# Editing a minibinder against a *Cloacibacillus porcorum* heme-binding protein

The target was a heme-binding protein from *Cloacibacillus porcorum*.

Target sequence: MAINLEKALQIMTRARLASEKMGVLMSFAIFNDKQDLILFMRMDGSSGESVRLAQLKALTCLKLCENTDNLAYLVNKENGVLRGIRYDNAISLIGGGKLICDNGTIIGAIGVSGGSETQDIEVAAAALVS

Starting binder sequence: SVEETREEFKKLVPEVKEAAKYLKEELPKVKDPAERRVIKKAIENFEEALRLIRKENFTEEDARIFEEDVAIGGMVLEGVKQ

Backbone model:
């Protein structure tokens, strides 16, 4: 089951409102579980880097089946089995990427970029509160 | 050509099979649910790559998916082997 445009628009609306309340200019990307781009939104004035990073964060979630900030934690935790992961430009371990799930099934991912890492994480979380 | 690419990728098949086997043997030792999900996905990627290389009609898209599956799976494999 994949995320559709209607659900993506609802998520993007919440993401934009959270970013506006925070006073930060961001970019947002939603991909389905097949890594197809469903919706992209750039707030006026957000950086060009945020455009790339929002998409990379979402795709990283899908490629590795985990939120980007949790991947960073797993890579760095003591005695973790993933601590030797080396990565390149194909993934991002910067927080702000989050899996979109429906009844425990991954249906897509959202990526948020443009603020601090903490701000990106908070906006991504707010976007997924129904 | 895509068939030349397929022949080059076939040279990787023994290593991909060994990688999948290694991760399957390591998976029961891993208790963290998130770590298990990441490793399971890598196994699935390697297994998909093995299926794609044996298709009757191997396409350019199959080659792209094969390469990505092996790269992402390999990244996870190197982390686990550390």
């Amino acid at each position: 089951m994949a995320i559709n445009l209607e659900k993506a628009l609802q998520i993007m609306t919440r993401a934009r409102l959270a970013s506006e309340k925070m006073g930060v200019l961001m970019s947002f990307a939603i991909f389905n579980d097949k890594q197809d781009l469903i919706l992209f939104m750039r707030m006026d004035g957000s950086s060009g880097e945020s455009v790339r990073l929002a998409q990379l964060k979402a795709l990283t979630c899908l490629k590795l089946c985990e939120n980007t900030d949790n991947l960073a934690y797993l890579v760095n935790k003591e005695n973790g089995v993933l601590r030797g992961i080396r990565y390149d430009n194909a993934i991002s371990l910067i927080g702000g990427g989050k899996l979109i799930c429906d009844n425990g099934t991954i249906i897509g991912a959202i990526g948020v970029s443009g603020g601090s890492e903490t701000q990106d994480i908070e906006v991504a979380a707010a976007a997924l509160v129904s | 050509s895509v068939e030349e690419t397929r022949e080059e990728f076939k040279k990787l098949v023994p290593e991909v099979k060994e990688a999948a086997k290694y991760l399957k043997e390591e998976l029961p030792k891993v208790k963290d649910p998130a770590e298990r999900r990441v490793i399971k996905k890598a196994i699935e990627n390697f297994e998909e790559a093995l299926r794609l290389i044996r298709k009757e009609n191997f396409t350019e898209e199959d080659a792209r998916i094969f390469e990505e599956d092996v790269a992402i799976g390999g990244m996870v494999l190197e982390g686990v082997k550390q």

All structures and binding effects described here were predicted by computation, not measured in a laboratory.

## A71->K

A71, in the binder's third helix, had no lasting contact with the target. The variant with lysine there ranked higher and became the incumbent. K71 formed a salt bridge with target D88, while binder M75 lost touch with target I85. The longer, positive side chain probably helped by reaching a carboxylate that alanine could not use.

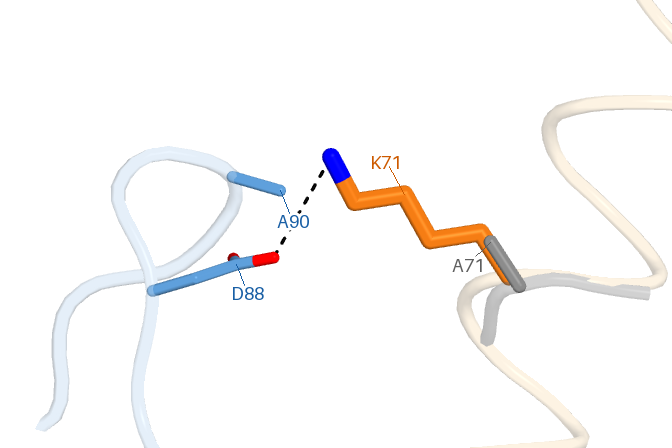
A71->K beside target D88 and A90, with the old side chain gray, the new one orange and target residues blue. Here and below, any dashes link polar atoms that lie close in one sampled model; some don't hold up in repeat predictions, and the text doesn't count them.

## A34->L

In the second helix, binder A34 rested against target L74. Predicted affinity decreased with leucine, and the edit was dropped. L34 kept that contact and also reached target N70, so the added bulk may have crowded a spot where a methyl group already fitted.

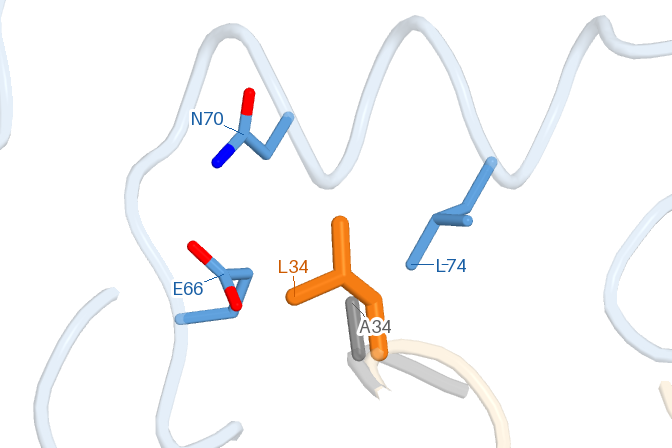
A34->L with target E66, N70 and L74.

## E35->K and E68->P

Binder E35 lay against target L74, V81 and L82, made a salt bridge with K77 and hydrogen-bonded to the V81 backbone. Binder E68, in the third helix, leaned on target K63 and paired with its charge. Replacing them with lysine and proline ranked far lower, and no reliable binding arrangement emerged. Charge repulsion from K77 and a proline-distorted helix were both plausible causes, but this variant could not separate them.

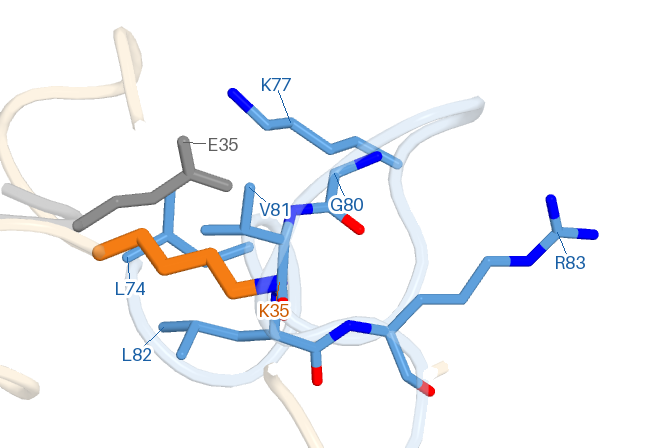
E35->K, overlaid on the incumbent's pose, with target L74, K77, V81 and L82.

## N45->D

Binder N45, in the second helix, only grazed target K63. Aspartate left predicted affinity essentially unchanged, and the incumbent stayed. D45 was just as marginal a contact, apparently too far from the lysine or too exposed to profit from the opposite charge.

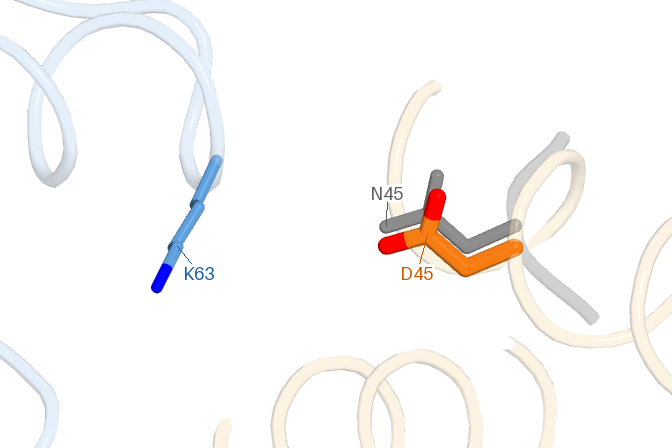
N45->D near target K63.

## K41->F

One helical turn earlier, binder K41 lay against target C65. Phenylalanine was predicted to destabilize the complex severely and was not kept. The ring touched both C65 and K63, so the loss was not for want of contact. A rigid aromatic group may have suited this partly polar surface less than a flexible chain with a charged tip.

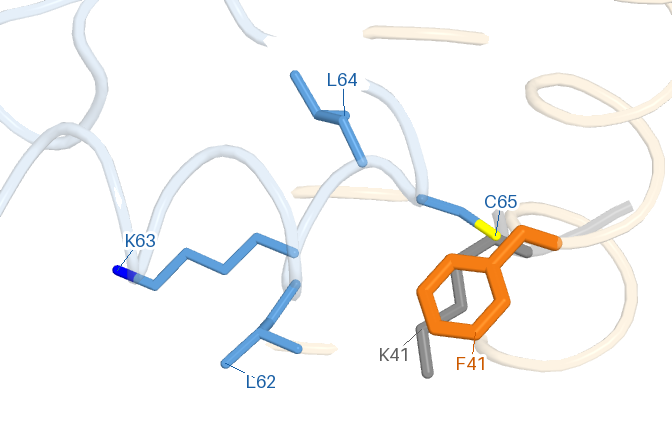
K41->F alongside target L62, K63, L64 and C65.

## E78->P

Binder E78, late in the third helix, brushed target G84. With proline, the variant ranked lower than the incumbent. P78 skimmed target R86 instead, and binder M75 regained its contact with target I85. These small shifts explained little; more likely proline, which lacks a backbone amide hydrogen, disturbed the end of the helix.

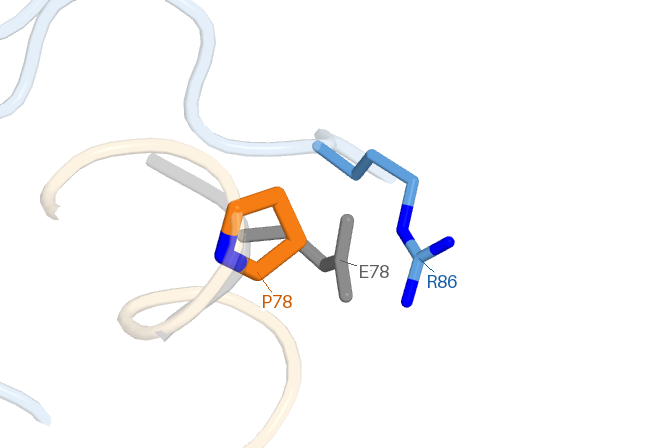
E78->P near target R86.

## A34->F

Binder A34, the small side chain against target L74, was next changed to phenylalanine. This edit was expected to reduce affinity and was discarded. F34 still touched L74, but binder E35 no longer did, and binder R37 gained contact with target C65, including a hydrogen bond to its backbone. As with leucine, the site seemed to have little room to spare.

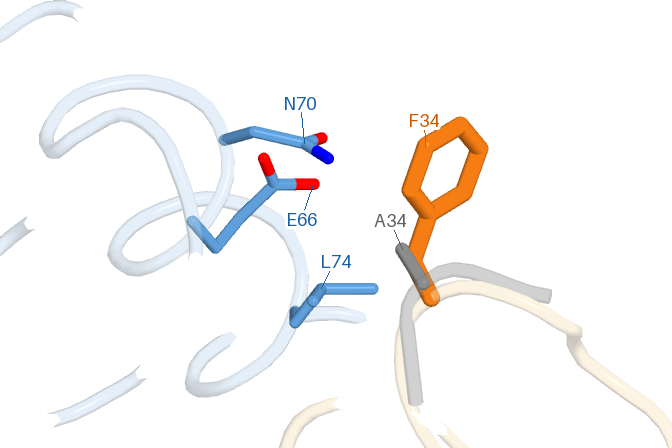
A34->F with target E66, N70 and L74.

## G79->Q

Binder G79, in the third helix, sat in light contact with the target loop from V81 to I85. Predicted affinity fell sharply with glutamine, so glycine stayed. Q79 pressed against target L82, G84 and I85 and hydrogen-bonded to the G84 backbone, but the backbone hydrogen bond between binder V80 and target V81 disappeared. The new side chain probably obstructed the close approach of the two main chains.

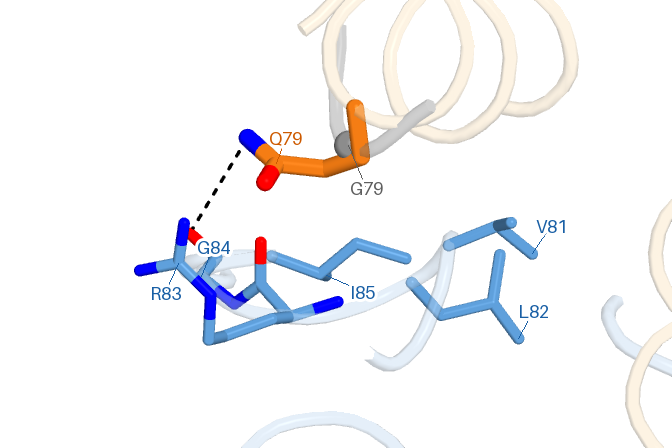
G79->Q against the target loop from V81 to I85.

## M75->I

In the incumbent, M75 of the binder's third helix touched target I91. Isoleucine was predicted to stabilize the complex, and this variant became the incumbent. I75 contacted target I85 and D88, although the model lost the contact of binder E35 with target L74 and the backbone bond of binder V80 to target V81. A compact, branched hydrophobe may have settled against I85 more readily than flexible methionine.

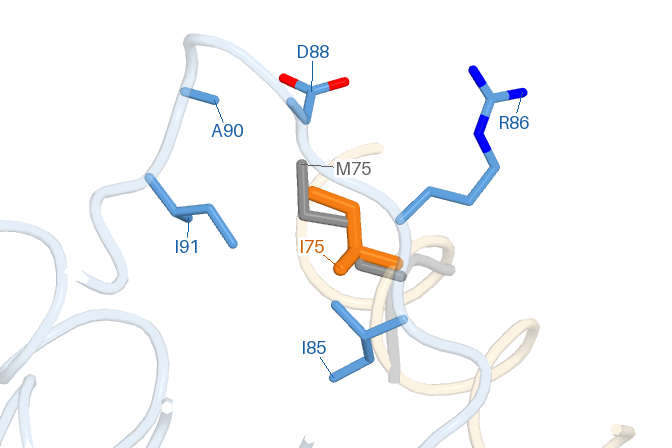
M75->I among target I85, R86, D88, A90 and I91.

## E3->R and G73->A

Neither binder E3, in the first helix, nor G73, in the third, engaged the target consistently. With arginine and alanine in their places, predicted affinity increased, and both edits were carried forward. The new residues also stayed clear of the target, and binder K71 and I75 both lost their contacts with target D88, so the interface did not explain the gain. Alanine may have steadied the helix, or arginine may have improved the charge balance; neither edit was tested alone.

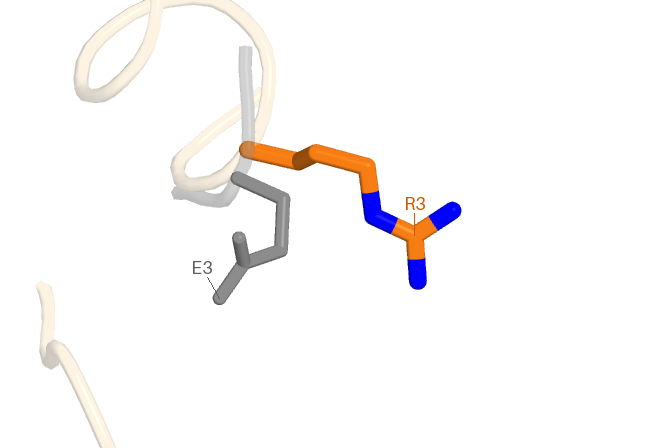
E3->R, with no target residue close enough to be drawn.

## E35->S

Binder E35 touched target L74, V81 and L82, with a salt bridge to K77 and a hydrogen bond to the V81 backbone. Shortening it to serine was expected to reduce affinity greatly, and glutamate was retained. S35 kept only the L82 contact, and added contacts between binder I75 and target D88 and I91 did not compensate. This single edit suggested that the site needed glutamate's reach and charge.

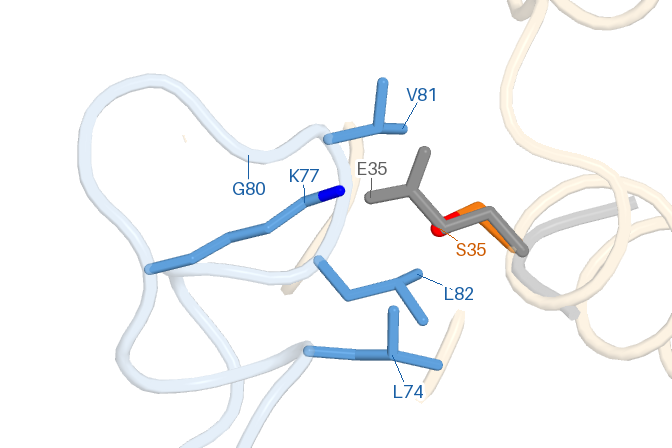
E35->S with target L74, K77, G80, V81 and L82.

## I75->L and V80->K

Binder I75 rested on target I85, and binder V80 shared a backbone hydrogen bond with target V81. The variant with leucine and lysine at these positions ranked far below the incumbent. L75 merely skimmed target I85, D88 and I91, while K80 kept the backbone bond and also lay against V81. Looser packing at 75 was a reasonable suspect, but the lysine could not be cleared.

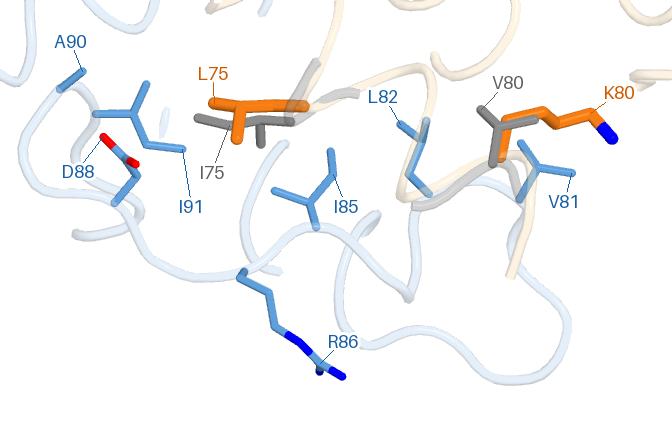
I75->L and V80->K with target V81, L82, I85, D88 and I91.

## A34->L and N45->D

This variant paired leucine at binder A34, which touched target L74, with aspartate at binder N45, which lay at the fringe of target K63. The pair was predicted to destabilize the complex and was rejected. L34 spread across target E66, N70 and L74, while D45 remained peripheral. Elsewhere, binder E68 hydrogen-bonded to target Q35, and binder I75 and V80 gained contacts with target I91 and V81, respectively. The earlier single edits pointed to leucine as the likelier cause.

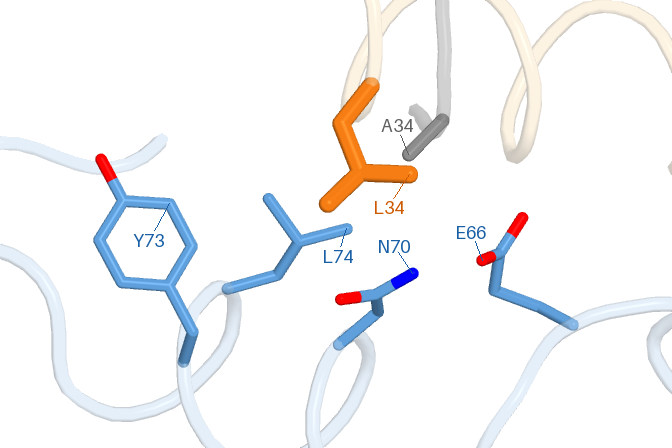
A34->L with target E66, N70, Y73 and L74.

## N45->D in the updated incumbent

Binder N45, still only brushing target K63, was changed to aspartate on its own. The variant ranked about level with the incumbent and was not adopted. D45 again formed no salt bridge. Binder I75 gained contact with target D88, binder V80 with target V81, and binder G79 made a backbone hydrogen bond with target G84, all without evident benefit.

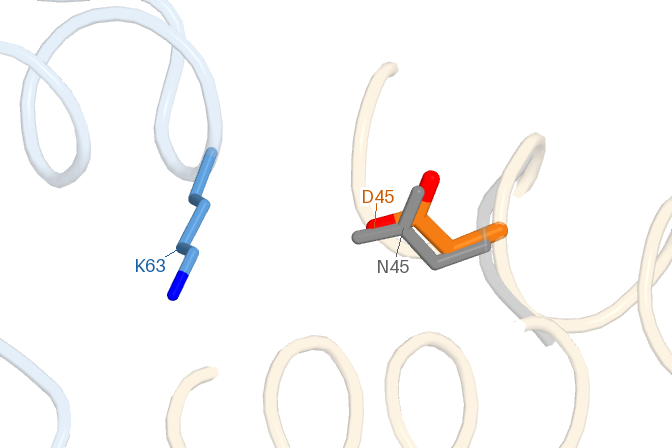
N45->D beside target K63.

## A34->L in the updated incumbent

Leucine alone was then substituted for binder A34, next to target L74. Predicted affinity decreased steeply, and alanine stayed. L34 touched target N70 and L74, and binder E68 again hydrogen-bonded to target Q35. Every enlargement at 34 had now fared worse, consistent with the second helix needing to lie close to the target here.

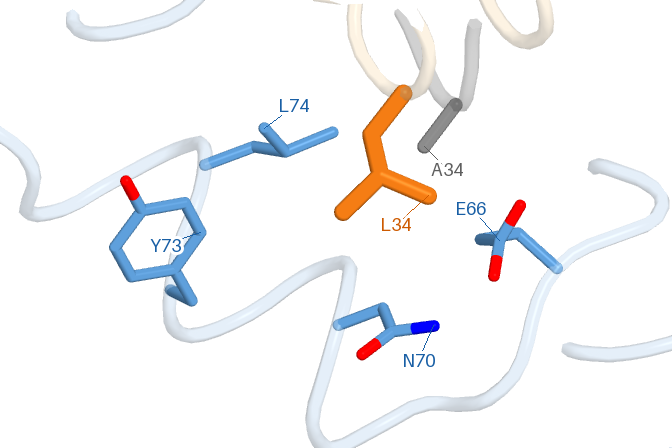
A34->L facing target E66, N70, Y73 and L74.

## R64->E

Binder R64, in the third helix, made no persistent contact with the target. Reversing its charge with glutamate had no appreciable predicted effect, and the incumbent was retained. E64 also stayed off the interface, which probably explained the indifference. Binder K71 and I75 regained their contacts with target D88, and binder G79 formed a backbone bond with target G84, suggesting that these interactions came and went easily between models.

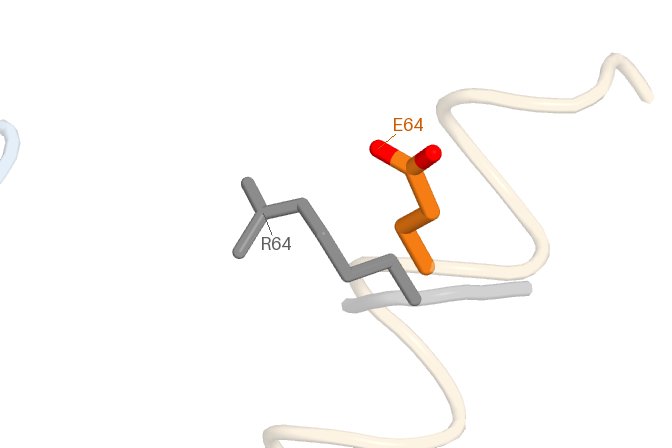
R64->E, with no target residue near enough to be shown.

## V30->E and D32->A

In the binder loop before the second helix, V30 touched target V81 and D32 formed a salt bridge with target K77. Changing them to glutamate and alanine was expected to reduce affinity substantially, and neither edit was kept. E30 still lay against V81, A32 scarcely reached K77, and binder I75 gained contact with target D88. The lost salt bridge and the charge placed against a hydrophobic valine could each have contributed.

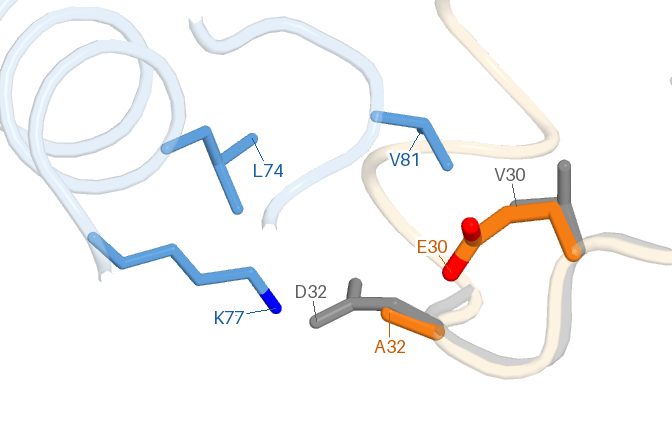
V30->E and D32->A with target L74, K77 and V81.

## G79->I

Binder G79, lightly touching target V81, R83 and I85, was replaced with isoleucine. The variant ranked far lower, and its position on the target could not be modelled with confidence. With both a polar and a hydrophobic replacement faring badly, lack of space seemed the likeliest explanation, although glycine's backbone freedom might also have mattered.

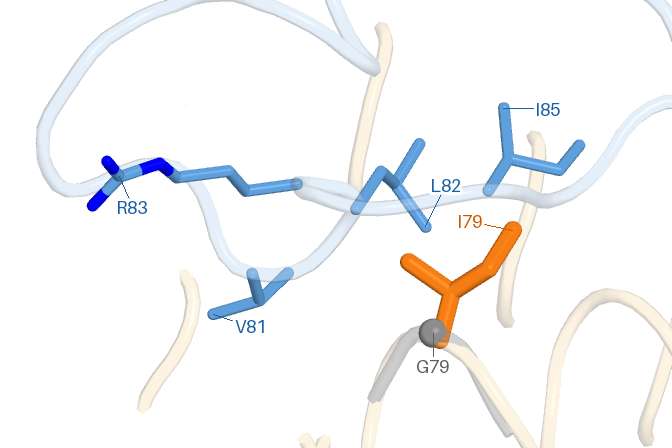
G79->I with target V81, L82, R83 and I85.

## I72->A

Binder I72, in the third helix, lay against target K63. Trimming it to alanine was predicted to destabilize the complex markedly, and the incumbent stood. A72 still touched K63, and binder I75 gained contact with target I91, so the pattern of contacts did not account for the loss. The larger side chain probably buried more surface or supported the binder's own fold.

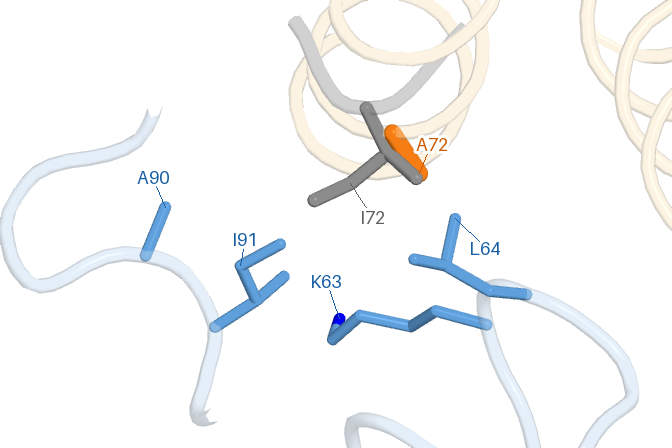
I72->A with target K63, L64, A90 and I91.

## The overall best design

The best design carried E3->R, A71->K, G73->A and M75->I. It ranked far higher than the starting binder, and its interface was predicted with confidence.

Final binder sequence: SVRETREEFKKLVPEVKEAAKYLKEELPKVKDPAERRVIKKAIENFEEALRLIRKENFTEEDARIFEEDVKIAGIVLEGVKQ

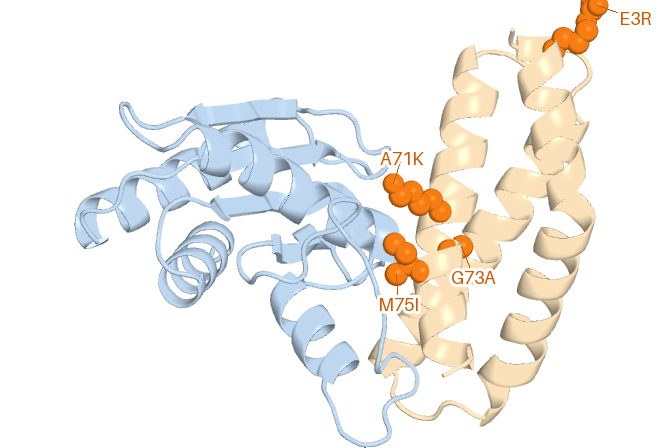
The final complex, with the target pale blue, the binder pale orange and the side chains that differ from the start shown as orange spheres.

## What this target wants from a binder

The predictions favored a binder that held the target's L74, K77, V81 and L82 with its second helix and the preceding loop. Glutamate at binder 35 had the clearest support, combining packing, a salt bridge to K77 and a hydrogen bond to the V81 backbone. Around it, the best design kept hydrophobic V30 and V38 against target V81 and L82, and acidic D32 facing K77. Binder 34 was best left as small as alanine.

Near target K63, C65 and E66, the models favored long side chains with complementary charges or aliphatic bulk. Binder R37 paired with E66, binder E68 paired with K63, and binder K41 lay across K63 and C65. Isoleucine at binder 72 did much better than alanine.

At the far end of the third helix, the preferred residues were isoleucine at 75 against target I85 and glycine at 79, which appeared to leave room for the backbone bond between binder V80 and target V81. Lysine at binder 71 was favored over alanine, though its salt bridge to target D88 was intermittent and absent from the final model. Binder R3 and A73 helped as a pair without touching the target, while the charge changes tried at binder 45 and 64 made little difference.

The predictions argued against bulk at binder 34 or 79, an aromatic ring at 41, proline in the third helix and the loss of the acidic residues facing target K77. Extra contacts alone were a poor guide, since several larger side chains touched more of the target and still ranked lower.